# An antibody Fv against a DUF2087 domain-containing protein

The surface covered on this DUF2087 domain-containing protein runs from an N-terminal loop, across short helical stretches and a central loop, to a helix near the C-terminus. It mixes charged side chains, exposed backbone and hydrophobic patches. All structures and outcomes described here come from computation, and none has been measured.

Target sequence: MTLDFDRDRETVFEKHRRNDSMPGNSALKLLVLEELLDREFEVGEVYENDEFTRRIGEHFAEPIHLRRELVNFGYARYDNRENEYEVRTLELSEADVRANSHLERHAKDLGVLE

Starting Fv: VH: QVQLQQSGPELVRPGVSVKISCKGSGYSFYEHNIHWVKQSHAKSLEWIGVFVPVLGTINYNQKFKGRATMTVDKSSSTAYMELARLTSEDSAIYYCARESDSPDSEGAIDYWGQGTSVTVSS VL: DIVLTQSPASLAVSLGQRATISCRASESLLGGDQNLLNWFQQKPGQPPKLLISAASKLASGVPARFIGSGSGTDFSLNIHPVEEDDTAMYFCQQYAQSPKTFGGGTKLEIK

Backbone model:
Amino acid sequence: MTLDFDRDRETVFEKHRRNDSMPGNSALKLLVLEELLDREFEVGEVYENDEFTRRIGEHFAEPIHLRRELVNFGYARYDNRENEYEVRTLELSEADVRANSHLERHAKDLGVLE
Amino acid sequence: QVQLQQSGPELVRPGVSVKISCKGSGYSFYEHNIHWVKQSHAKSLEWIGVFVPVLGTINYNQKFKGRATMTVDKSSSTAYMELARLTSEDSAIYYCARESDSPDSEGAIDYWGQGTSVTVSS
Amino acid sequence: DIVLTQSPASLAVSLGQRATISCRASESLLGGDQNLLNWFQQKPGQPPKLLISAASKLASGVPARFIGSGSGTDFSLNIHPVEEDDTAMYFCQQYAQSPKTFGGGTKLEIK
């Protein structure tokens, strides 16, 4: 199931970019992360650690935390042998959410899943 | 300053519905989830559910699913909770409550409305 | 549903002393690396007020004499030194899973 956000994604992103902060609200956090991905990355592309981090750093001063969030939510995969990130998706599906117990709990809390 | 202003007391007969409003001010209403909580007496707090304005989704406590209806009017920054088929056991104070937007307290309720007293009398 | 059991149901504490309120959960409240438990204070005729989030994080504007601790299933709220203004009901509340649930409350009185 694709999370179907309001078309105000760009406005939310620019607010948090300007404030250099991530939302505490899980739904808003995903909006910000997906807009970042859409601006800086392409599905299926592989990025070296420094380049992946640099692209995030164009928008936020603390890119390492966001890099971790992108992996934890399943948008990207980290390969520690090559120290590289593969962008898996720009949007999370229901299958992605159900495969991750942390995300599944959040999705149920938000009323997206039952 | 963050405020959640609720509608006034309700005295109703059994079997009818009540609709409570909750107007948020002093913050970005759309960016905060809104919870509803019932307090029947000093030691009895029950979570009714949460409305997620960004998604337009709701997670109801199963005890209230089918009787409680939560809605939001984004243009007026107002949340509503309607409770149907009231009985004397629904007499309580009902609160709306804002969820924090801080990453360090994700999911925590940080501000409450003043409460709306609902009395169901036969 | 996660049941939260608070103890004691009430206590009276002398001004300046320590009050300790316990909250035990029927299941672990650990979500990721945080314990998803709030503490609220509720004075008569008022809504609850957030004191502590994530088991131990002090809410904005709350005095440092309120200390939350614990992990997993066992949590406590300590108030030291107790002041006159602390007379209230205190509730723990979990947000680790739906439905969100509250403890049964502890009434604190200052002798």

Binder residues carry H: for the heavy chain or L: for the light chain, and are numbered sequentially along each chain. Residues without a prefix, such as H16 or L28, belong to the target. Each trial modifies the current lead and is compared with it.

## The central loop and the C-terminal helix

Trial 1 combines H:V52W + H:D101E + H:E106D + L:S98N and ranks much lower than the starting design. No reliable complex emerges, so only the old contacts can guide us. H:V52 rests against L110, the backbone of H:D101 bonds to G24, H:E106 reaches S26 and K29, and L:S98 hydrogen-bonds to D109. Tryptophan may crowd L110 and the shorter aspartate may miss K29, but neither is tested alone.

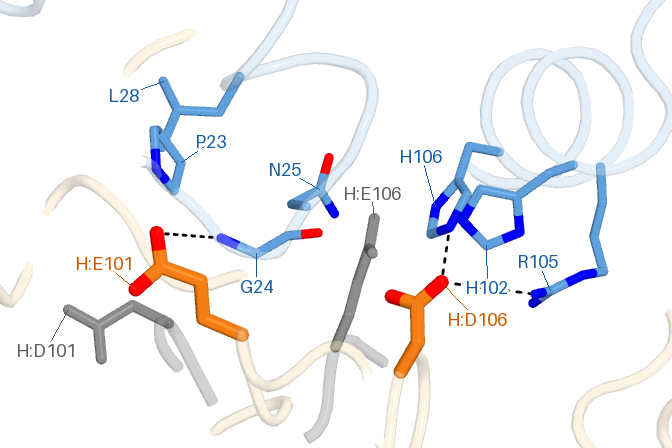
H:E106D and H:D101E near G24, N25 and R105, with old side chains gray, new ones orange and target residues blue. These views use one predicted model apiece and draw its polar contacts as dashes; the description keeps to bonds found in a majority of the models.

Trial 2, H:E31D + H:D101N + L:G31E + L:A96F, is expected to enhance affinity. In CDR-H1, H:D31 keeps the salt bridge to K15 and the contact with L28, though the backbone bond to N25 goes. In CDR-H3, H:N101 retains the backbone bond to G24 and settles against G24 and N25.

The light chain changes more. Where glycine made no lasting contact, L:E31 forms a salt bridge with R105 and hydrogen-bonds to H102 and H106. L:F96 lies against R105, which alanine only grazed, and bonds to it through the backbone. An acid and an aromatic ring both suit arginine, so fuller coverage of this helix plausibly contributes. All four replacements are carried forward.

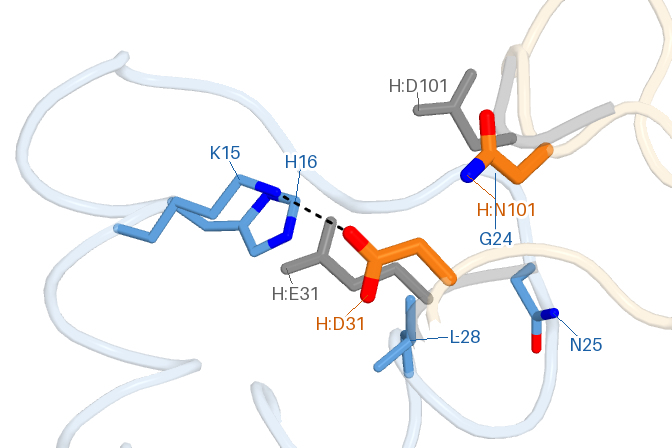
H:E31D and H:D101N beside K15, H16, G24, N25 and L28.

With H:Y30W + L:F96D, trial 3 is a much poorer predicted binder. Tryptophan still touches R7 but loses the tyrosine's contacts with D6. L:D96 exchanges packing against R105 for a salt bridge, while contacts from H:V54 to F5 and from the L:S98 backbone to D109 disappear. The new charge pair may be poor compensation for the lost packing.

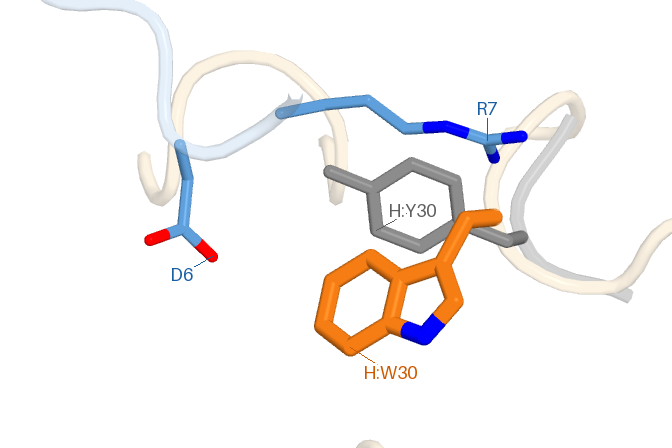
H:Y30W next to D6 and R7.

Trial 4 introduces H:Y30K + H:V52D, and predicted affinity is far lower. The model cannot place this variant with confidence. Lysine would bring positive charge to a position that rests on R7, and aspartate would put a charge where valine meets the hydrophobic L110. Either could be costly.

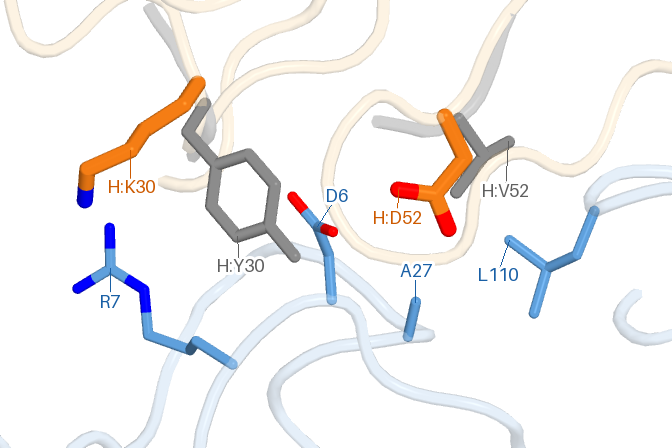
H:Y30K and H:V52D laid onto the earlier design's pose, near D6, R7, A27 and L110.

In trial 5, H:N59D + H:N101I + H:E106N + L:F96P is predicted to be very harmful. The binding geometry is again uncertain. The replacements remove the amide that bonds to the K108 backbone, the asparagine beside G24 and N25, the charge paired with K29 and the ring on R105. Their separate costs are unknown.

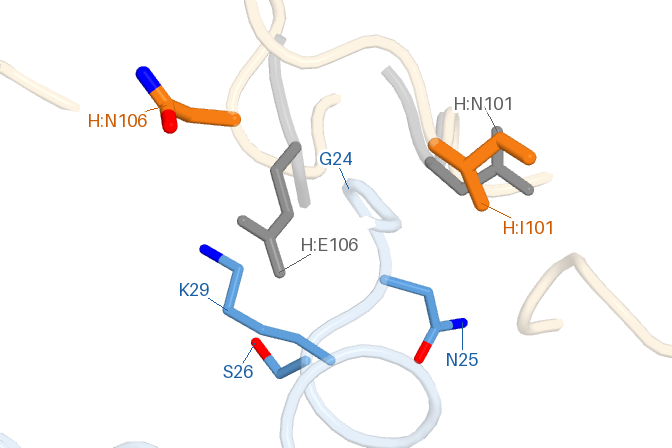
H:E106N and H:N101I superimposed on the earlier design's pose, with G24, N25, S26 and K29.

## The edges of the site and CDR-H3

Trial 6, H:S28D + L:G32F, ranks higher. Neither original residue has a steady partner. H:D28 in CDR-H1 now forms salt bridges with R7 and K15, matching that basic patch, while L:F32 in CDR-L1 lays its ring against N72 and H102. Elsewhere, H:N101 gains a hydrogen bond to H16 and contact with P23, and H:Y30 loses its bond to the D6 backbone. The gain probably comes from extending the interface at its edges, and the pair joins the current lead.

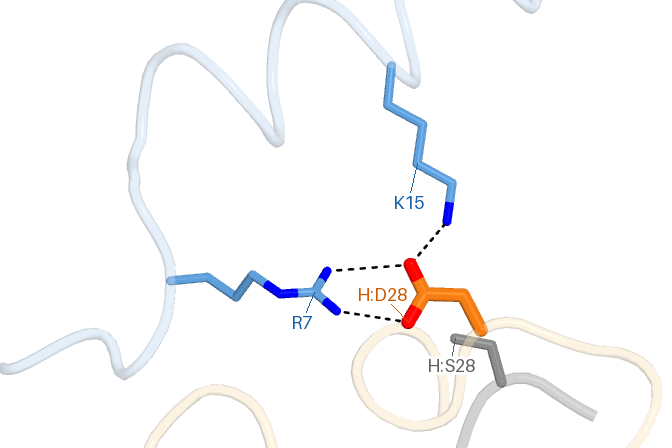
H:S28D with R7 and K15.

H:N101Y + L:E31H, in trial 7, is expected to reduce affinity sharply. Tyrosine preserves contact with H16 and P23 and the backbone bond to G24, but lacks asparagine's additional hydrogen bonds to the G24 and N25 backbone. L:H31 still engages H102 and H106, yet makes no salt bridge with R105. Since much of the packing survives, the missing polar interactions are a likely cause.

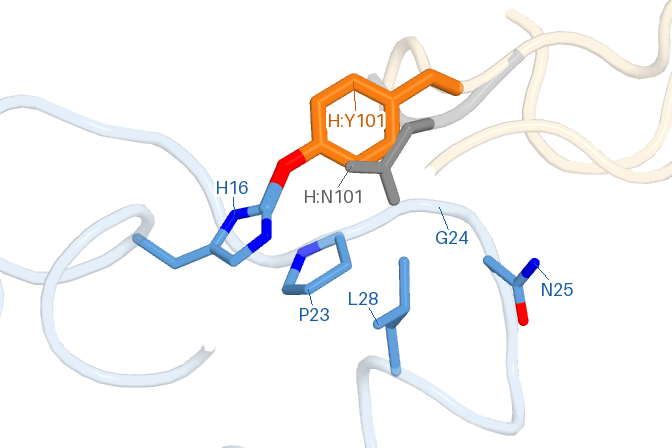
H:N101Y among H16, P23, G24, N25 and L28.

## Around the N-terminal loop

Trial 8 makes H:V54I + H:G56S in CDR-H2 and yields a better predicted binder. Isoleucine keeps valine's packing on F5 and L28 and its backbone bond to D6, and also reaches R7. Serine offers D6 a hydrogen bond where glycine had no stable contact. These small additions seem to improve the fit to the loop without disturbing existing contacts. Both stay in the current lead.

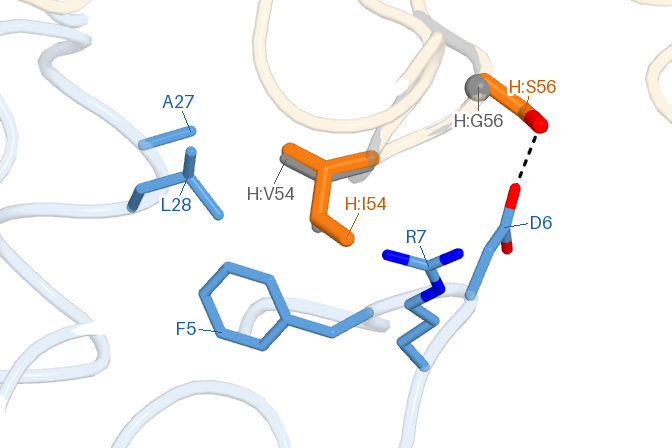
H:V54I and H:G56S alongside F5, D6, R7, A27 and L28.

Trial 9, H:D28Y + L:K100I, ranks far lower. Tyrosine lies against R7 but gives up the salt bridges to R7 and K15. In CDR-L3, isoleucine loses lysine's salt bridge to D109 and finds no other partner. H:N101 also loses its bond to H16. H:D31 picks up R7, but this appears insufficient to offset the lost charge pairing.

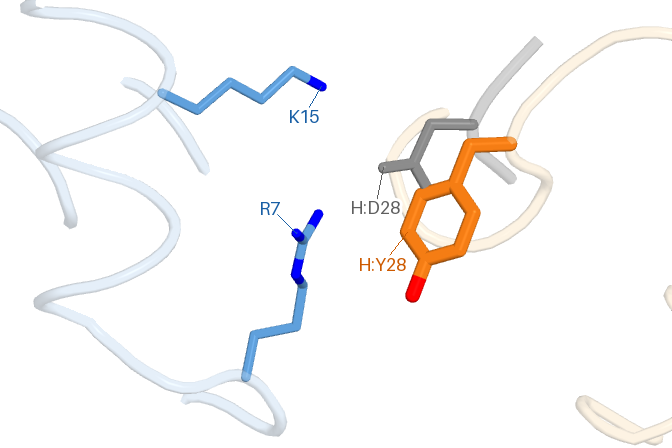
H:D28Y facing R7 and K15.

For trial 10, H:I54R + L:F96Q, predicted affinity is much lower. No dependable arrangement of the complex is found. Arginine would place a long, charged side chain between the hydrophobic F5 and L28, close to the positive R7, and glutamine removes the ring from R105. Both are plausible liabilities.

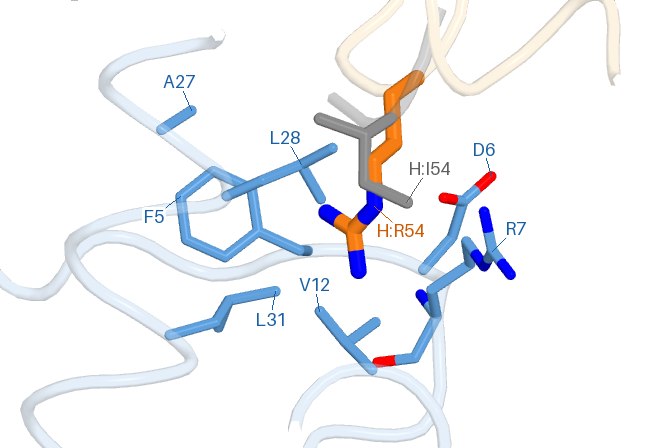
H:I54R amid F5, R7, A27, L28 and L31.

## CDR-H1 and the third loops of both chains

Trial 11 pairs H:Y30T + H:N101E and is predicted to be harmful. Threonine replaces packing on R7 with a hydrogen bond. Glutamate keeps the bond to H16 and the backbone bond to G24, but loses P23 and the additional bonds to the loop backbone. An amide can donate hydrogen bonds whereas a carboxylate cannot, which may explain part of the decline.

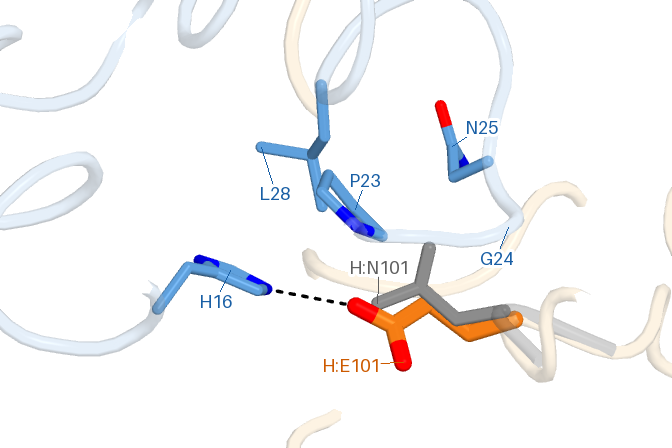
H:N101E near H16, P23, G24 and N25.

Trial 12, H:D28W + H:P53Y + L:D33W + L:S98K, gives a far poorer predicted binder. Its position on the target is unresolved. The tryptophans remove acids paired with R7, K15 and R68, tyrosine adds bulk where proline only brushes D6, and lysine displaces the hydroxyl that bonds to D109. Lost charge pairing and crowding could both contribute.

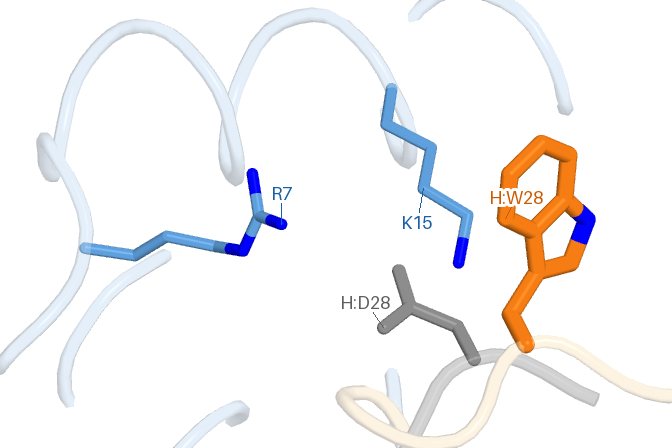
H:D28W beside R7 and K15.

H:Y30R + L:S98F, in trial 13, is expected to reduce affinity greatly. Arginine still contacts R7 but sets positive charge against positive charge. L:F98 touches D109 and keeps the backbone bond, yet cannot supply serine's side-chain hydrogen bond. Repulsion and that missing bond may outweigh a new salt bridge from H:D31 to R7.

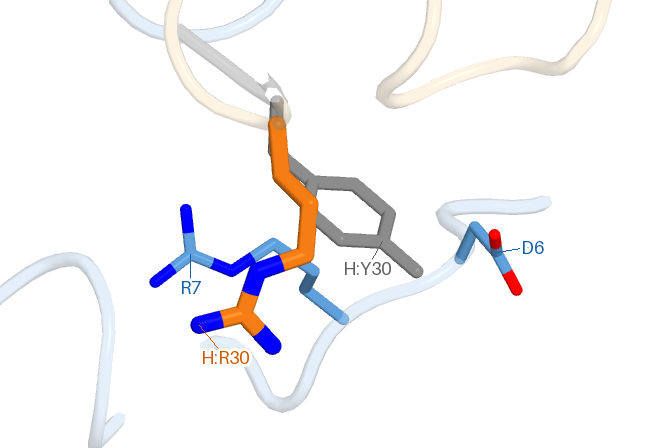
H:Y30R close to D6 and R7.

Trial 14 combines H:D31E + H:S56I + H:E106Q + L:S98D and ranks much lower. Restoring H:E31 keeps K15 and L28 and adds a bond to H16, so its contacts do not explain the drop. H:I56 touches D6 without hydrogen-bonding to it. H:Q106 no longer puts an acid near E69, but forfeits the salt bridge to K29. L:D98 sets a like charge beside D109, and the bonds from H:N59 to K108 and H:N101 to H16 vanish. These combined polar losses probably matter.

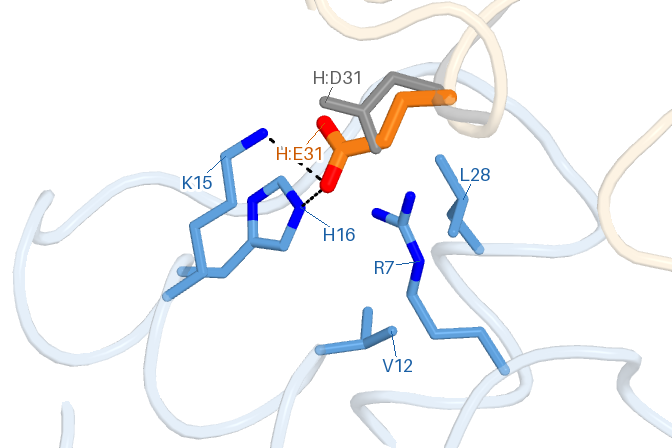
H:D31E with R7, V12, K15, H16 and L28.

## The whole interface

The best design is the one from trial 8, with H:S28D + H:E31D + H:V54I + H:G56S + H:D101N + L:G31E + L:G32F + L:A96F. It ranks far higher than the starting Fv, and its interface is predicted with confidence.

Final Fv: VH: QVQLQQSGPELVRPGVSVKISCKGSGYDFYDHNIHWVKQSHAKSLEWIGVFVPILSTINYNQKFKGRATMTVDKSSSTAYMELARLTSEDSAIYYCARESNSPDSEGAIDYWGQGTSVTVSS VL: DIVLTQSPASLAVSLGQRATISCRASESLLEFDQNLLNWFQQKPGQPPKLLISAASKLASGVPARFIGSGSGTDFSLNIHPVEEDDTAMYFCQQYFQSPKTFGGGTKLEIK

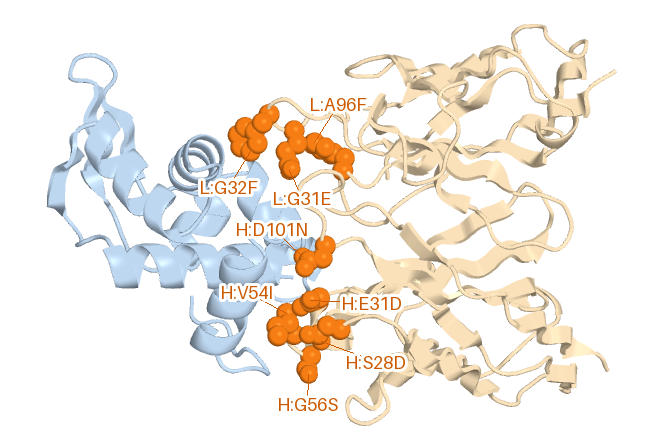
The final complex, with the target pale blue, the binder pale orange and side chains that differ from the start as orange spheres.

Because every trial changes several residues, preferences at individual positions remain inferences. The predictions favor acids facing the target's basic residues: H:D28 and H:D31 at the R7 and K15 patch, H:E106 at K29, L:E31 at R105 and L:D33 at R68. The acidic D6 is met by H:S56 and H:K74, and D109 by L:S98 and L:K100. The central loop appears to suit the compact amide of H:N101.

For packing, the predictions favor medium aliphatic side chains in CDR-H2, with H:V52 on L110 and H:I54 and H:L55 around F5, A27 and L28. Aromatic rings fit at H:Y30 against R7, L:F32 against N72 and H102, and L:F96 against R105. They weigh against charges at H:V52 or H:I54, like charges beside R7 or D109, and trading established salt bridges or hydrogen bonds for bulk.